Minibinder on an SCP domain-containing protein: interface mutations, trial by trial

The binder covers one side of an SCP domain-containing protein from Flavobacteriales: the open edge of a strand, plus the loops and helix surfaces beside it. That edge offers backbone groups for another strand to pair with. Around it, greasy side chains are mixed with lysines, histidines and asparagines. The structures and binding effects described here are plausible, but all are computed and none has been measured.

Target sequence: MKTHFNIFLLLLTTLSFGQKETKINTNQLKTKILQLVNEERKAFAVTALTLDTFLLKAAEDHAKYIAKVQTLTHEQANSKKVNPKDRVYFYGGNDFNLVGENLLFTGIKNQIYSNEDLDALALKIVQLWKKSPNHLKNMINPKYTFTEIGFSIDWENKKIYVVQLFGAK

Starting design, a 66-residue minibinder: MKLIKRTEYDEEYEDDDGKYEATEITEIYEDDDGKLYEKSTDFVYAPDGDQSGYNSFFEYDRDIDL

Folding the sequences together gives this model.
Amino acid sequence: MKTHFNIFLLLLTTLSFGQKETKINTNQLKTKILQLVNEERKAFAVTALTLDTFLLKAAEDHAKYIAKVQTLTHEQANSKKVNPKDRVYFYGGNDFNLVGENLLFTGIKNQIYSNEDLDALALKIVQLWKKSPNHLKNMINPKYTFTEIGFSIDWENKKIYVVQLFGAK
Amino acid sequence: MKLIKRTEYDEEYEDDDGKYEATEITEIYEDDDGKLYEKSTDFVYAPDGDQSGYNSFFEYDRDIDL
């Protein structure tokens, strides 16, 4: 019994260490991006954005789509999902009257991203949007009150695709 | 909705990281009640090969020249 218990504990410990190493923790990356976006909104005297599940579903769908077709586009081929607002409605967000979208892709390294690496990646993403007058306009638009972010990672081509949706009801 | 006007143009701008190229598309739509809407679409090509995109859709102020 004692020997069996010790063998079982060692196997669990080994499996735990070898089982899960997330190279890019997208939940942590999202949190860092949203913090930077809300800091920018605060600098422009605009209220912080809150999360919405329907925006999330639409943003995740579109991030997967643009990664699949390897083209940065705001449109999809599916007639029910053509524009950002169509995608939000498709997932049940029928109360949104305004929808905006910021997209990008950027290069990534095939490595495990530490907390500092995620800080740098989040800053790079927000700076790319912030340097564009139109992308900045979405980020700081006082009419938007909701947001969410979808990601898709193409490890083969070493790109991360990022879709941020903004909404107002 | 009916498309009233579409414009597309390219622009360039520069910062410490280098030269950016952008394509901007503006479309004006009219609904059945005569309200106008502006759809703005923008793509930006960064000097390091990164790309970004913007889309918005807002009610257009009818007093602005079309």

In the starting model, the binder's strand 4 ran beside the target strand that spans L98 to G107. Binder residues Q51, G53 and N55 made backbone pairs with the target's F105, L103 and E101. At one end of this strand, binder D50 formed a salt bridge with target K124. At the other, binder F58 lay against target L98, N141, K143 and Y144. The binder's strand 3 crossed the target's loops, with F43 on T73 and H74 and D42 hydrogen-bonded to N134. Binder D15 and D17, in a loop, both formed salt bridges with target K131.

1. Trial 1 was A46S+G53L, on binder strands 3 and 4, and the modelled interaction got weaker. The starting design therefore stayed the best design so far. A46 had only grazed the target's L128, and S46 kept no steady contact. At position 53, the backbone pairing with target L103 was lost, along with a backbone hydrogen bond to H135. L53 rested on the target's L72 and F105 instead. A likely reason is that a bulky side chain in place of glycine disturbed the strand pairing, though the two mutations can't be separated.

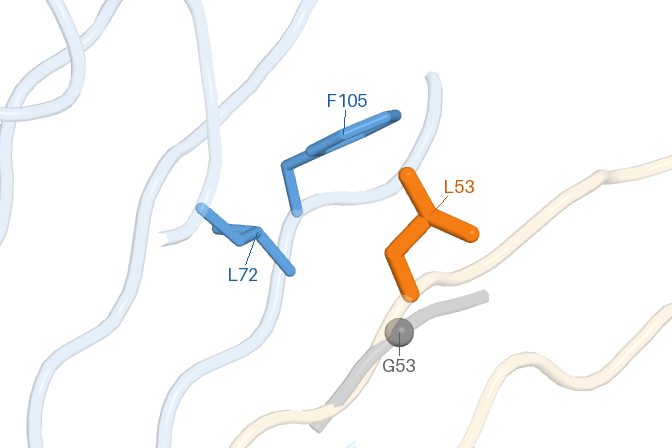
Close-up of G53L with the old side chain in gray, the new one in orange and target residues L72 and F105 in blue, the old binder laid onto the new pose. Throughout, dashed lines are the polar contacts of just the one model drawn; the text follows the consensus of the predictions, so the two can differ.

2. Trial 2 was A46L+S52V, again on strands 3 and 4. The modelled interaction got stronger, and both mutations were carried forward in a new best design. S52 had touched target L104 and hydrogen-bonded to H135. V52 gave up that hydrogen bond but lay against L104, L128, W129 and H135. L46 still met L128 only lightly. Elsewhere, binder F57 gained a backbone pair with target V99. Valine probably suits this largely greasy patch better than serine does, but L46 may have contributed too.

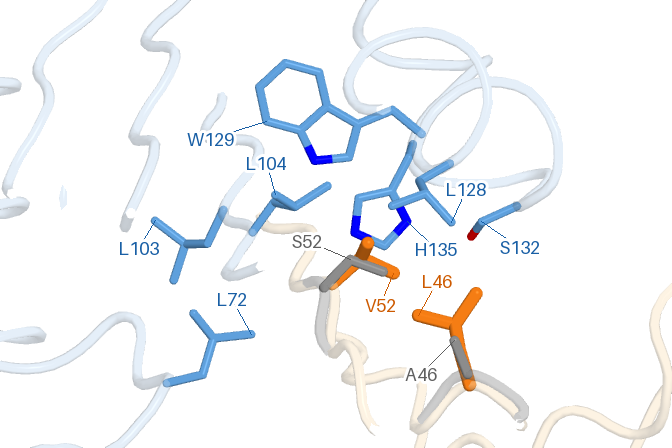
Close-up of S52V and A46L with target residues L72, L103, L104, L128, W129, S132 and H135.

3. Trial 3 combined D15A in the loop with F57M on strand 4. It made the modelled interaction much weaker, so the best design so far was kept. In this model D15 had only light contact with target K131, and A15 had no more. The larger change was at position 57. F57 had lain against target K85 and paired through its backbone with V99, while M57 made only glancing contacts with residues such as H74, G100 and E101. Losing the backbone pair is a plausible cause. A new salt bridge between binder K39 and target E75 did not make up for it.

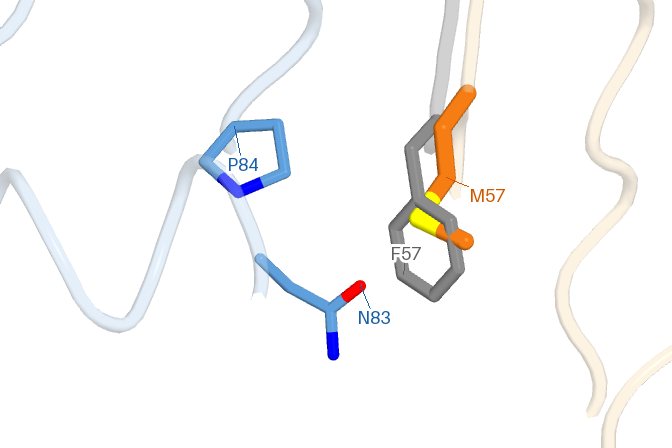
Close-up of F57M with target residues N83 and P84, the old binder laid onto the new pose.

4. Trial 4 was D50E+N55H, both on strand 4, and the predicted binding became much weaker. Nothing was carried forward. E50 kept the salt bridge with target K124 and the hydrogen bond to T106, so the charge at that position still had its partner. N55 had paired through its backbone with target E101. H55 paired with L103 instead, and the whole binder settled differently. Binder D17 lost its salt bridge with target K131, and D42 its hydrogen bond to N134. Histidine's larger side chain may not have fitted where asparagine had sat.

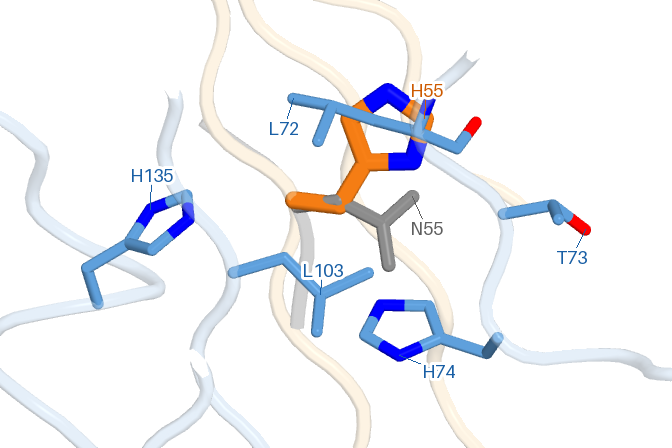
Close-up of N55H with target residues L72, T73, H74, L103 and H135, the old binder laid onto the new pose.

5. Trial 5 was K39M+V44L, both on strand 3. The modelled interaction got weaker, and the best design so far was unchanged. K39 had hydrogen-bonded to the target's N83, and M39 merely rested against it. V44 had touched target S132 and H135 lightly, and L44 kept only the first of these. Binder F43 picked up contact with target L72. Methionine cannot replace lysine's polar contact, which probably counted here, although V44L could also have done harm.

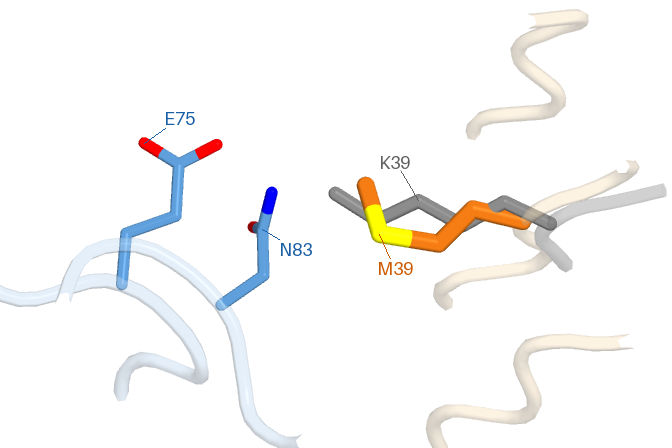
Close-up of K39M with target residues E75 and N83.

6. Trial 6 was F43Y+Y54M, on strands 3 and 4. The modelled interaction got stronger, and the pair was carried forward into a new best design. Y43 stayed on the target's T73 and H74, and its side chain added a hydrogen bond to the backbone of H74. M54 kept its backbone hydrogen bond to H74 and its contact with N134 and N138, but let go of H135. Binder E38 gained a salt bridge with target K137, while A22 and E24 came to rest on P133. V52 lost some contact, with L104 and H135. Tyrosine's extra hydrogen bond is a reasonable explanation, but Y54M may share the credit.

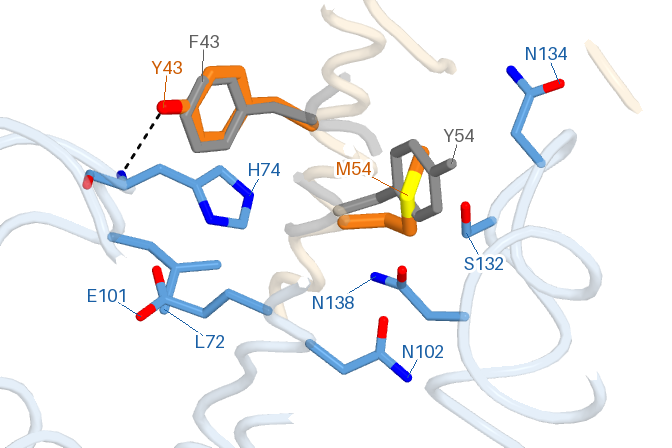
Close-up of Y54M and F43Y with target residues L72, H74, E101, N102, S132, N134 and N138.

7. Trial 7 was D15S+Y43F, in the loop and on strand 3, and the modelled interaction got much weaker. The best design so far kept its D15 and Y43. The salt bridge from D15 to target K131 disappeared, and S15 touched nothing steadily. F43 lost the hydrogen bond to the backbone of H74, yet still lay against T73 and H74 and also reached L72. Binder Y13, A22 and E24 all came away from target P133. Neutral serine cannot pair with a lysine's charge, which probably explains part of the loss. The return to phenylalanine may explain the rest.

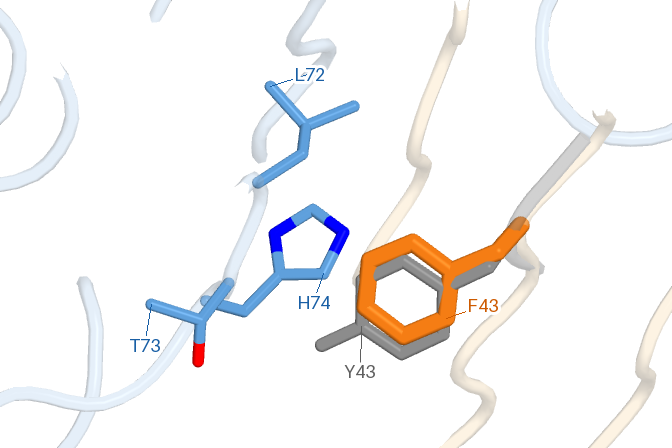
Close-up of Y43F with target residues L72, T73 and H74.

8. Trial 8 was D42E+F58M, on strands 3 and 4. The outcome was a weaker modelled interaction, and neither mutation was kept. D42 had hydrogen-bonded to target S132 and N134, including N134's backbone, and had lain against P133. E42 bonded to S132, N134 and H135 but lost P133 and the bond to N134's backbone. M58 stayed on target L98 and K143 and lost N141 and Y144. Methionine lacks phenylalanine's aromatic ring, so it may have been a poorer filler for this patch. The change at D42 could matter as well.

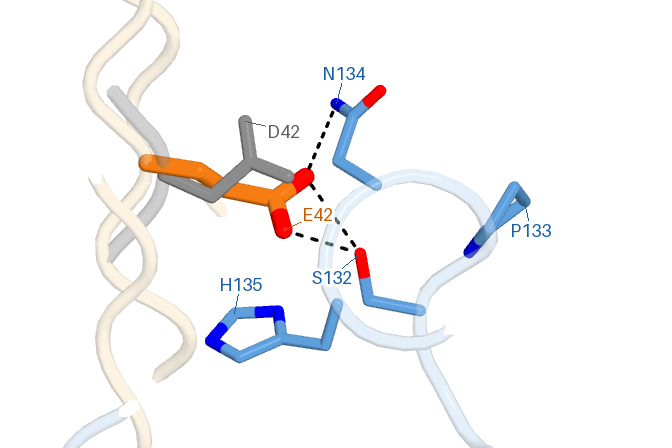
Close-up of D42E with target residues S132, P133, N134 and H135.

9. Trial 9 was E24R+T41V, on strands 2 and 3, and it left the modelled interaction weaker. The best design so far stood. E24 had rested on target P133, whereas R24 only brushed N134. T41 and V41 were alike in making slight contact with target H74. Binder N55 gained contact with P84. These small changes don't fully explain the result. A positive charge facing a surface with several lysines may have contributed.

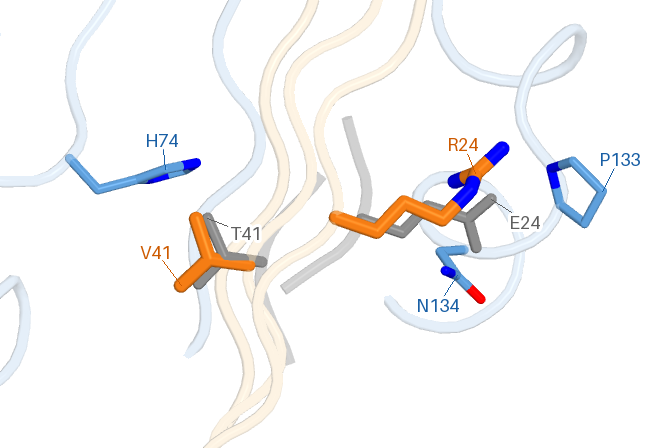
Close-up of E24R and T41V with target residues H74, P133 and N134.

10. Trial 10 was E24Q+F58Y, on strands 2 and 4. The modelled interaction became much weaker, and both positions stayed as they were. Y58 left target L98, N141, K143 and Y144 and lay against K137 instead. Q24 kept only faint contact around P133. The binder took up a different position, in which D17 lost its salt bridge with target K131 and Y20 no longer touched that lysine. Tyrosine's polar hydroxyl may not suit the place that phenylalanine had filled, though E24Q was changed at the same time.

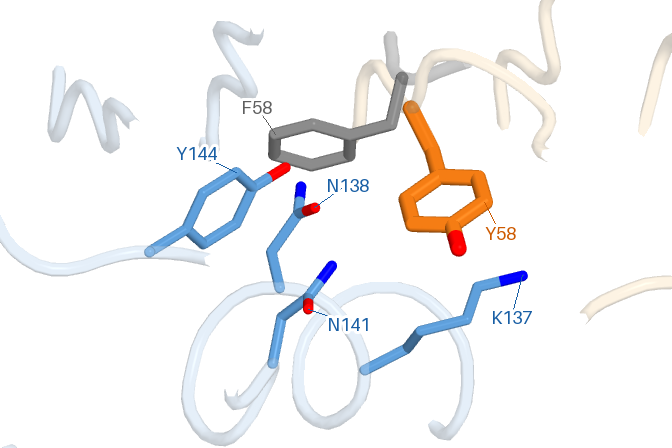
Close-up of F58Y with target residues K137, N138, N141 and Y144, the old binder laid onto the new pose.

11. Trial 11 was D15Y+G53W, in the loop and on strand 4. This pair weakened the modelled interaction, so it was not carried forward. Y15 still lay against target K131, but without the salt bridge that D15 had made. W53 rested on target L72 and F105, and its backbone paired with F105 instead of L103. The binder shifted, and D17 lost its own salt bridge with K131. Tryptophan's bulk probably could not be accommodated where glycine had been without moving the strand.

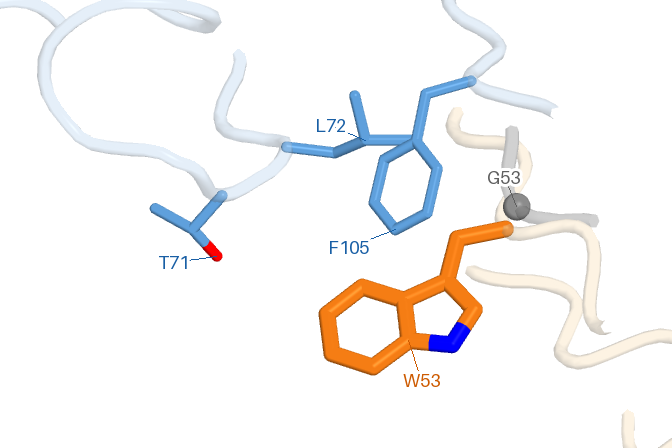
Close-up of G53W with target residues T71, L72 and F105, the old binder laid onto the new pose.

12. Trial 12 was G49K+F57Y, both on strand 4, and the modelled interaction got much weaker. The best design so far was retained. G49 had made little contact with target F105, and K49 made none. Y57 gained contact with target H74 and P84, a backbone pair with E101 and backbone hydrogen bonds to H74 and N138. The pairing with E101 had belonged to binder N55, and G53 now paired with F105 instead of L103. Residue 57 gained contacts, but the altered strand pairing probably cost more.

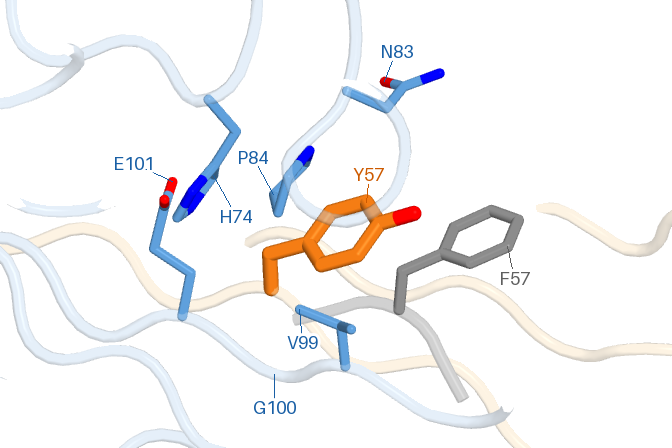
Close-up of F57Y with target residues H74, N83, P84, V99, G100 and E101, the old binder laid onto the new pose.

13. Trial 13 was Q51Y+G53M, both on strand 4. Predicted binding was much weaker, and neither mutation was kept. Q51 had lain against target L72 and F105 and paired with F105 through its backbone. Y51 kept only the contact with F105. M53 touched L72 and F105 and took over the backbone pair with F105, leaving L103. In the shifted pose, binder D17 and Y20 both lost target K131. Two larger side chains so close together may have forced the strand out of place.

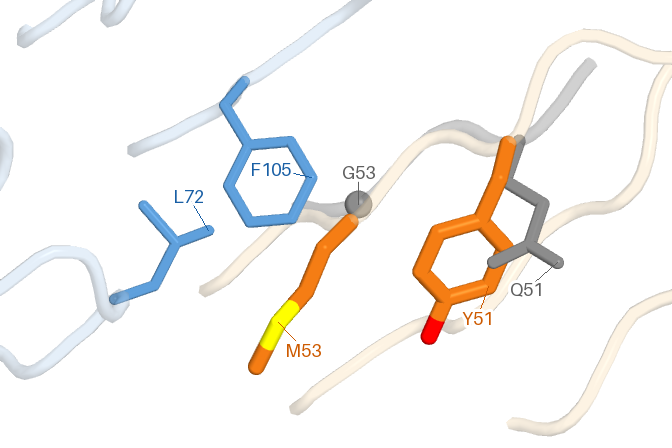
Close-up of G53M and Q51Y with target residues L72 and F105, the old binder laid onto the new pose.

14. Trial 14 was L46W+G53I, on strands 3 and 4, and the modelled interaction got much weaker. L46 and G53 remained in the best design so far. L46 had lain against target L128 and K131, while W46 met K124 and L128. I53 rested on L72 and F105, with its backbone paired to F105 instead of L103. The binder moved, and its contacts with target P133 through Y13 and A22 were lost. Added bulk at position 53 is again a plausible cause, but the tryptophan may also have been too large.

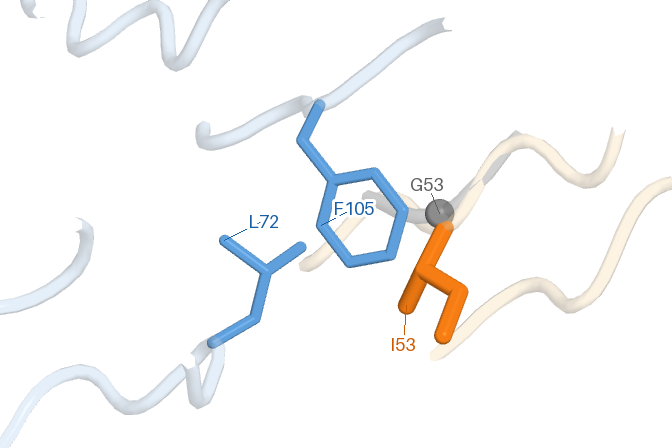
Close-up of G53I with target residues L72 and F105, the old binder laid onto the new pose.

15. Trial 15 was D50L+G53L, both on strand 4. It produced a much weaker modelled interaction, and the best design so far did not change. D50 had formed a salt bridge with target K124 and hydrogen bonds to T106 and the backbone of G107. L50 kept none of these and only skimmed F105. L53 lay against target H135, and the backbone pair with L103 was gone. Leucine cannot answer the charge on K124, which probably accounts for part of the loss.

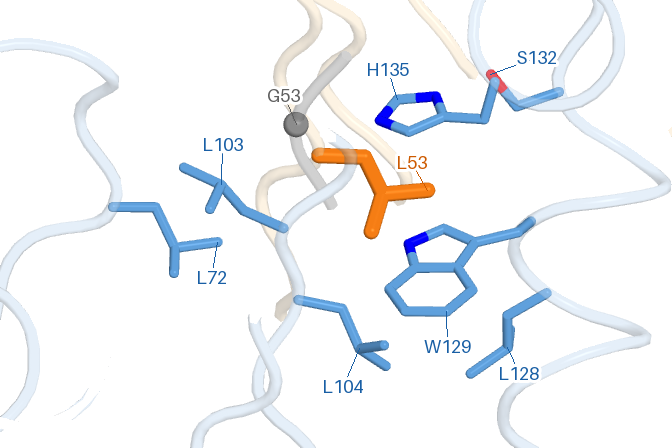
Close-up of G53L with target residues L72, L103, L104, L128, W129, S132 and H135.

16. Trial 16 was Y43I+G53R, on strands 3 and 4. The modelled interaction got weaker, and the pair was dropped. Y43 had held target T73 and H74 and hydrogen-bonded to H74's backbone, whereas I43 held nothing steadily. R53 lay against L72 and F105 and paired with F105 in place of L103. The binder shifted, and D17 lost its salt bridge with target K131. Isoleucine has neither the ring nor the hydroxyl of tyrosine, which may explain the empty contact at position 43.

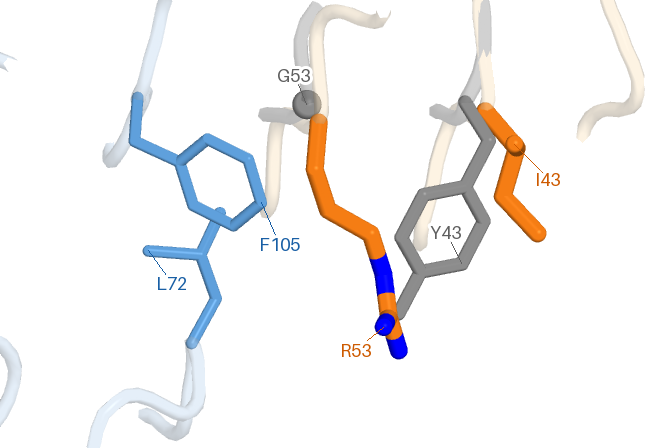
Close-up of G53R and Y43I with target residues L72 and F105, the old binder laid onto the new pose.

17. Trial 17 was D50I+F58T, towards the two ends of strand 4, and the modelled interaction got much weaker. Neither mutation was carried forward. I50 lost the salt bridge with target K124 and every other steady contact. T58 only brushed Y144, where F58 had also covered L98, N141 and K143. In the shifted pose, binder D61 formed a salt bridge with target K143, and E59 touched L98. Small, polar threonine probably could not fill phenylalanine's place, and the lost charge at D50 may have added to the damage.

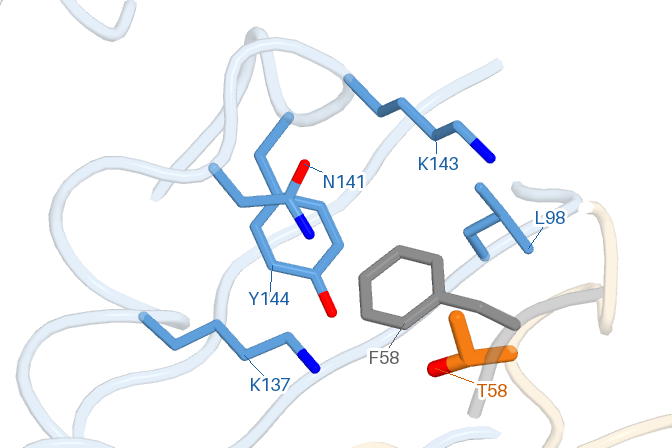
Close-up of F58T with target residues L98, K137, N141, K143 and Y144.

The overall best design was the one from trial 6, carrying F43Y, A46L, S52V and Y54M. Its modelled interaction was far stronger than that of the starting design.

Final design: MKLIKRTEYDEEYEDDDGKYEATEITEIYEDDDGKLYEKSTDYVYLPDGDQVGMNSFFEYDRDIDL

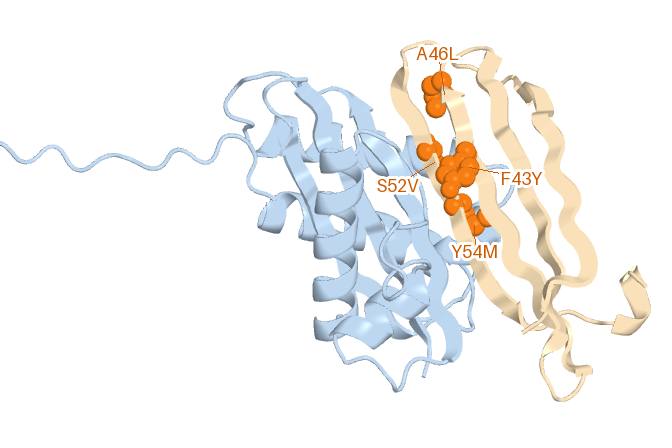
The whole final complex, with the target in pale blue, the binder in pale orange and the side chains that differ from the start as orange spheres.

What this target wants from a binder, as far as the predictions go, is a strand that pairs cleanly with its L98 to G107 edge. They favor glycine at binder position 53: leucine, tryptophan, methionine, isoleucine and arginine all came out weaker there, though always alongside a second mutation. Q51 and N55 belong to the same pairing, and the single replacement tried at each also fared badly in company.

Charge matters near the target's lysines. An acid at position 50 faces K124, and aspartate did better than glutamate, leucine or isoleucine. Aspartate is also favored at 15, opposite K131, over alanine, serine or tyrosine. K39 and D42 appear useful as polar partners for N83 and for the S132 to N134 loop.

Greasy or aromatic side chains suit other places. Phenylalanine is favored at 58, against L98 and Y144, over methionine, tyrosine or threonine. Valine at 52 and leucine at 46 improved the prediction together, beside L128. Tyrosine at 43, on T73 and H74, arrived with M54 in a better design, and both designs that replaced it were weaker.

The things to avoid are bulk at position 53, loss of the acids facing K124 and K131, and a polar or smaller side chain in place of F58. Because every trial changed two residues at once, each of these lessons is a preference still to be tested one mutation at a time.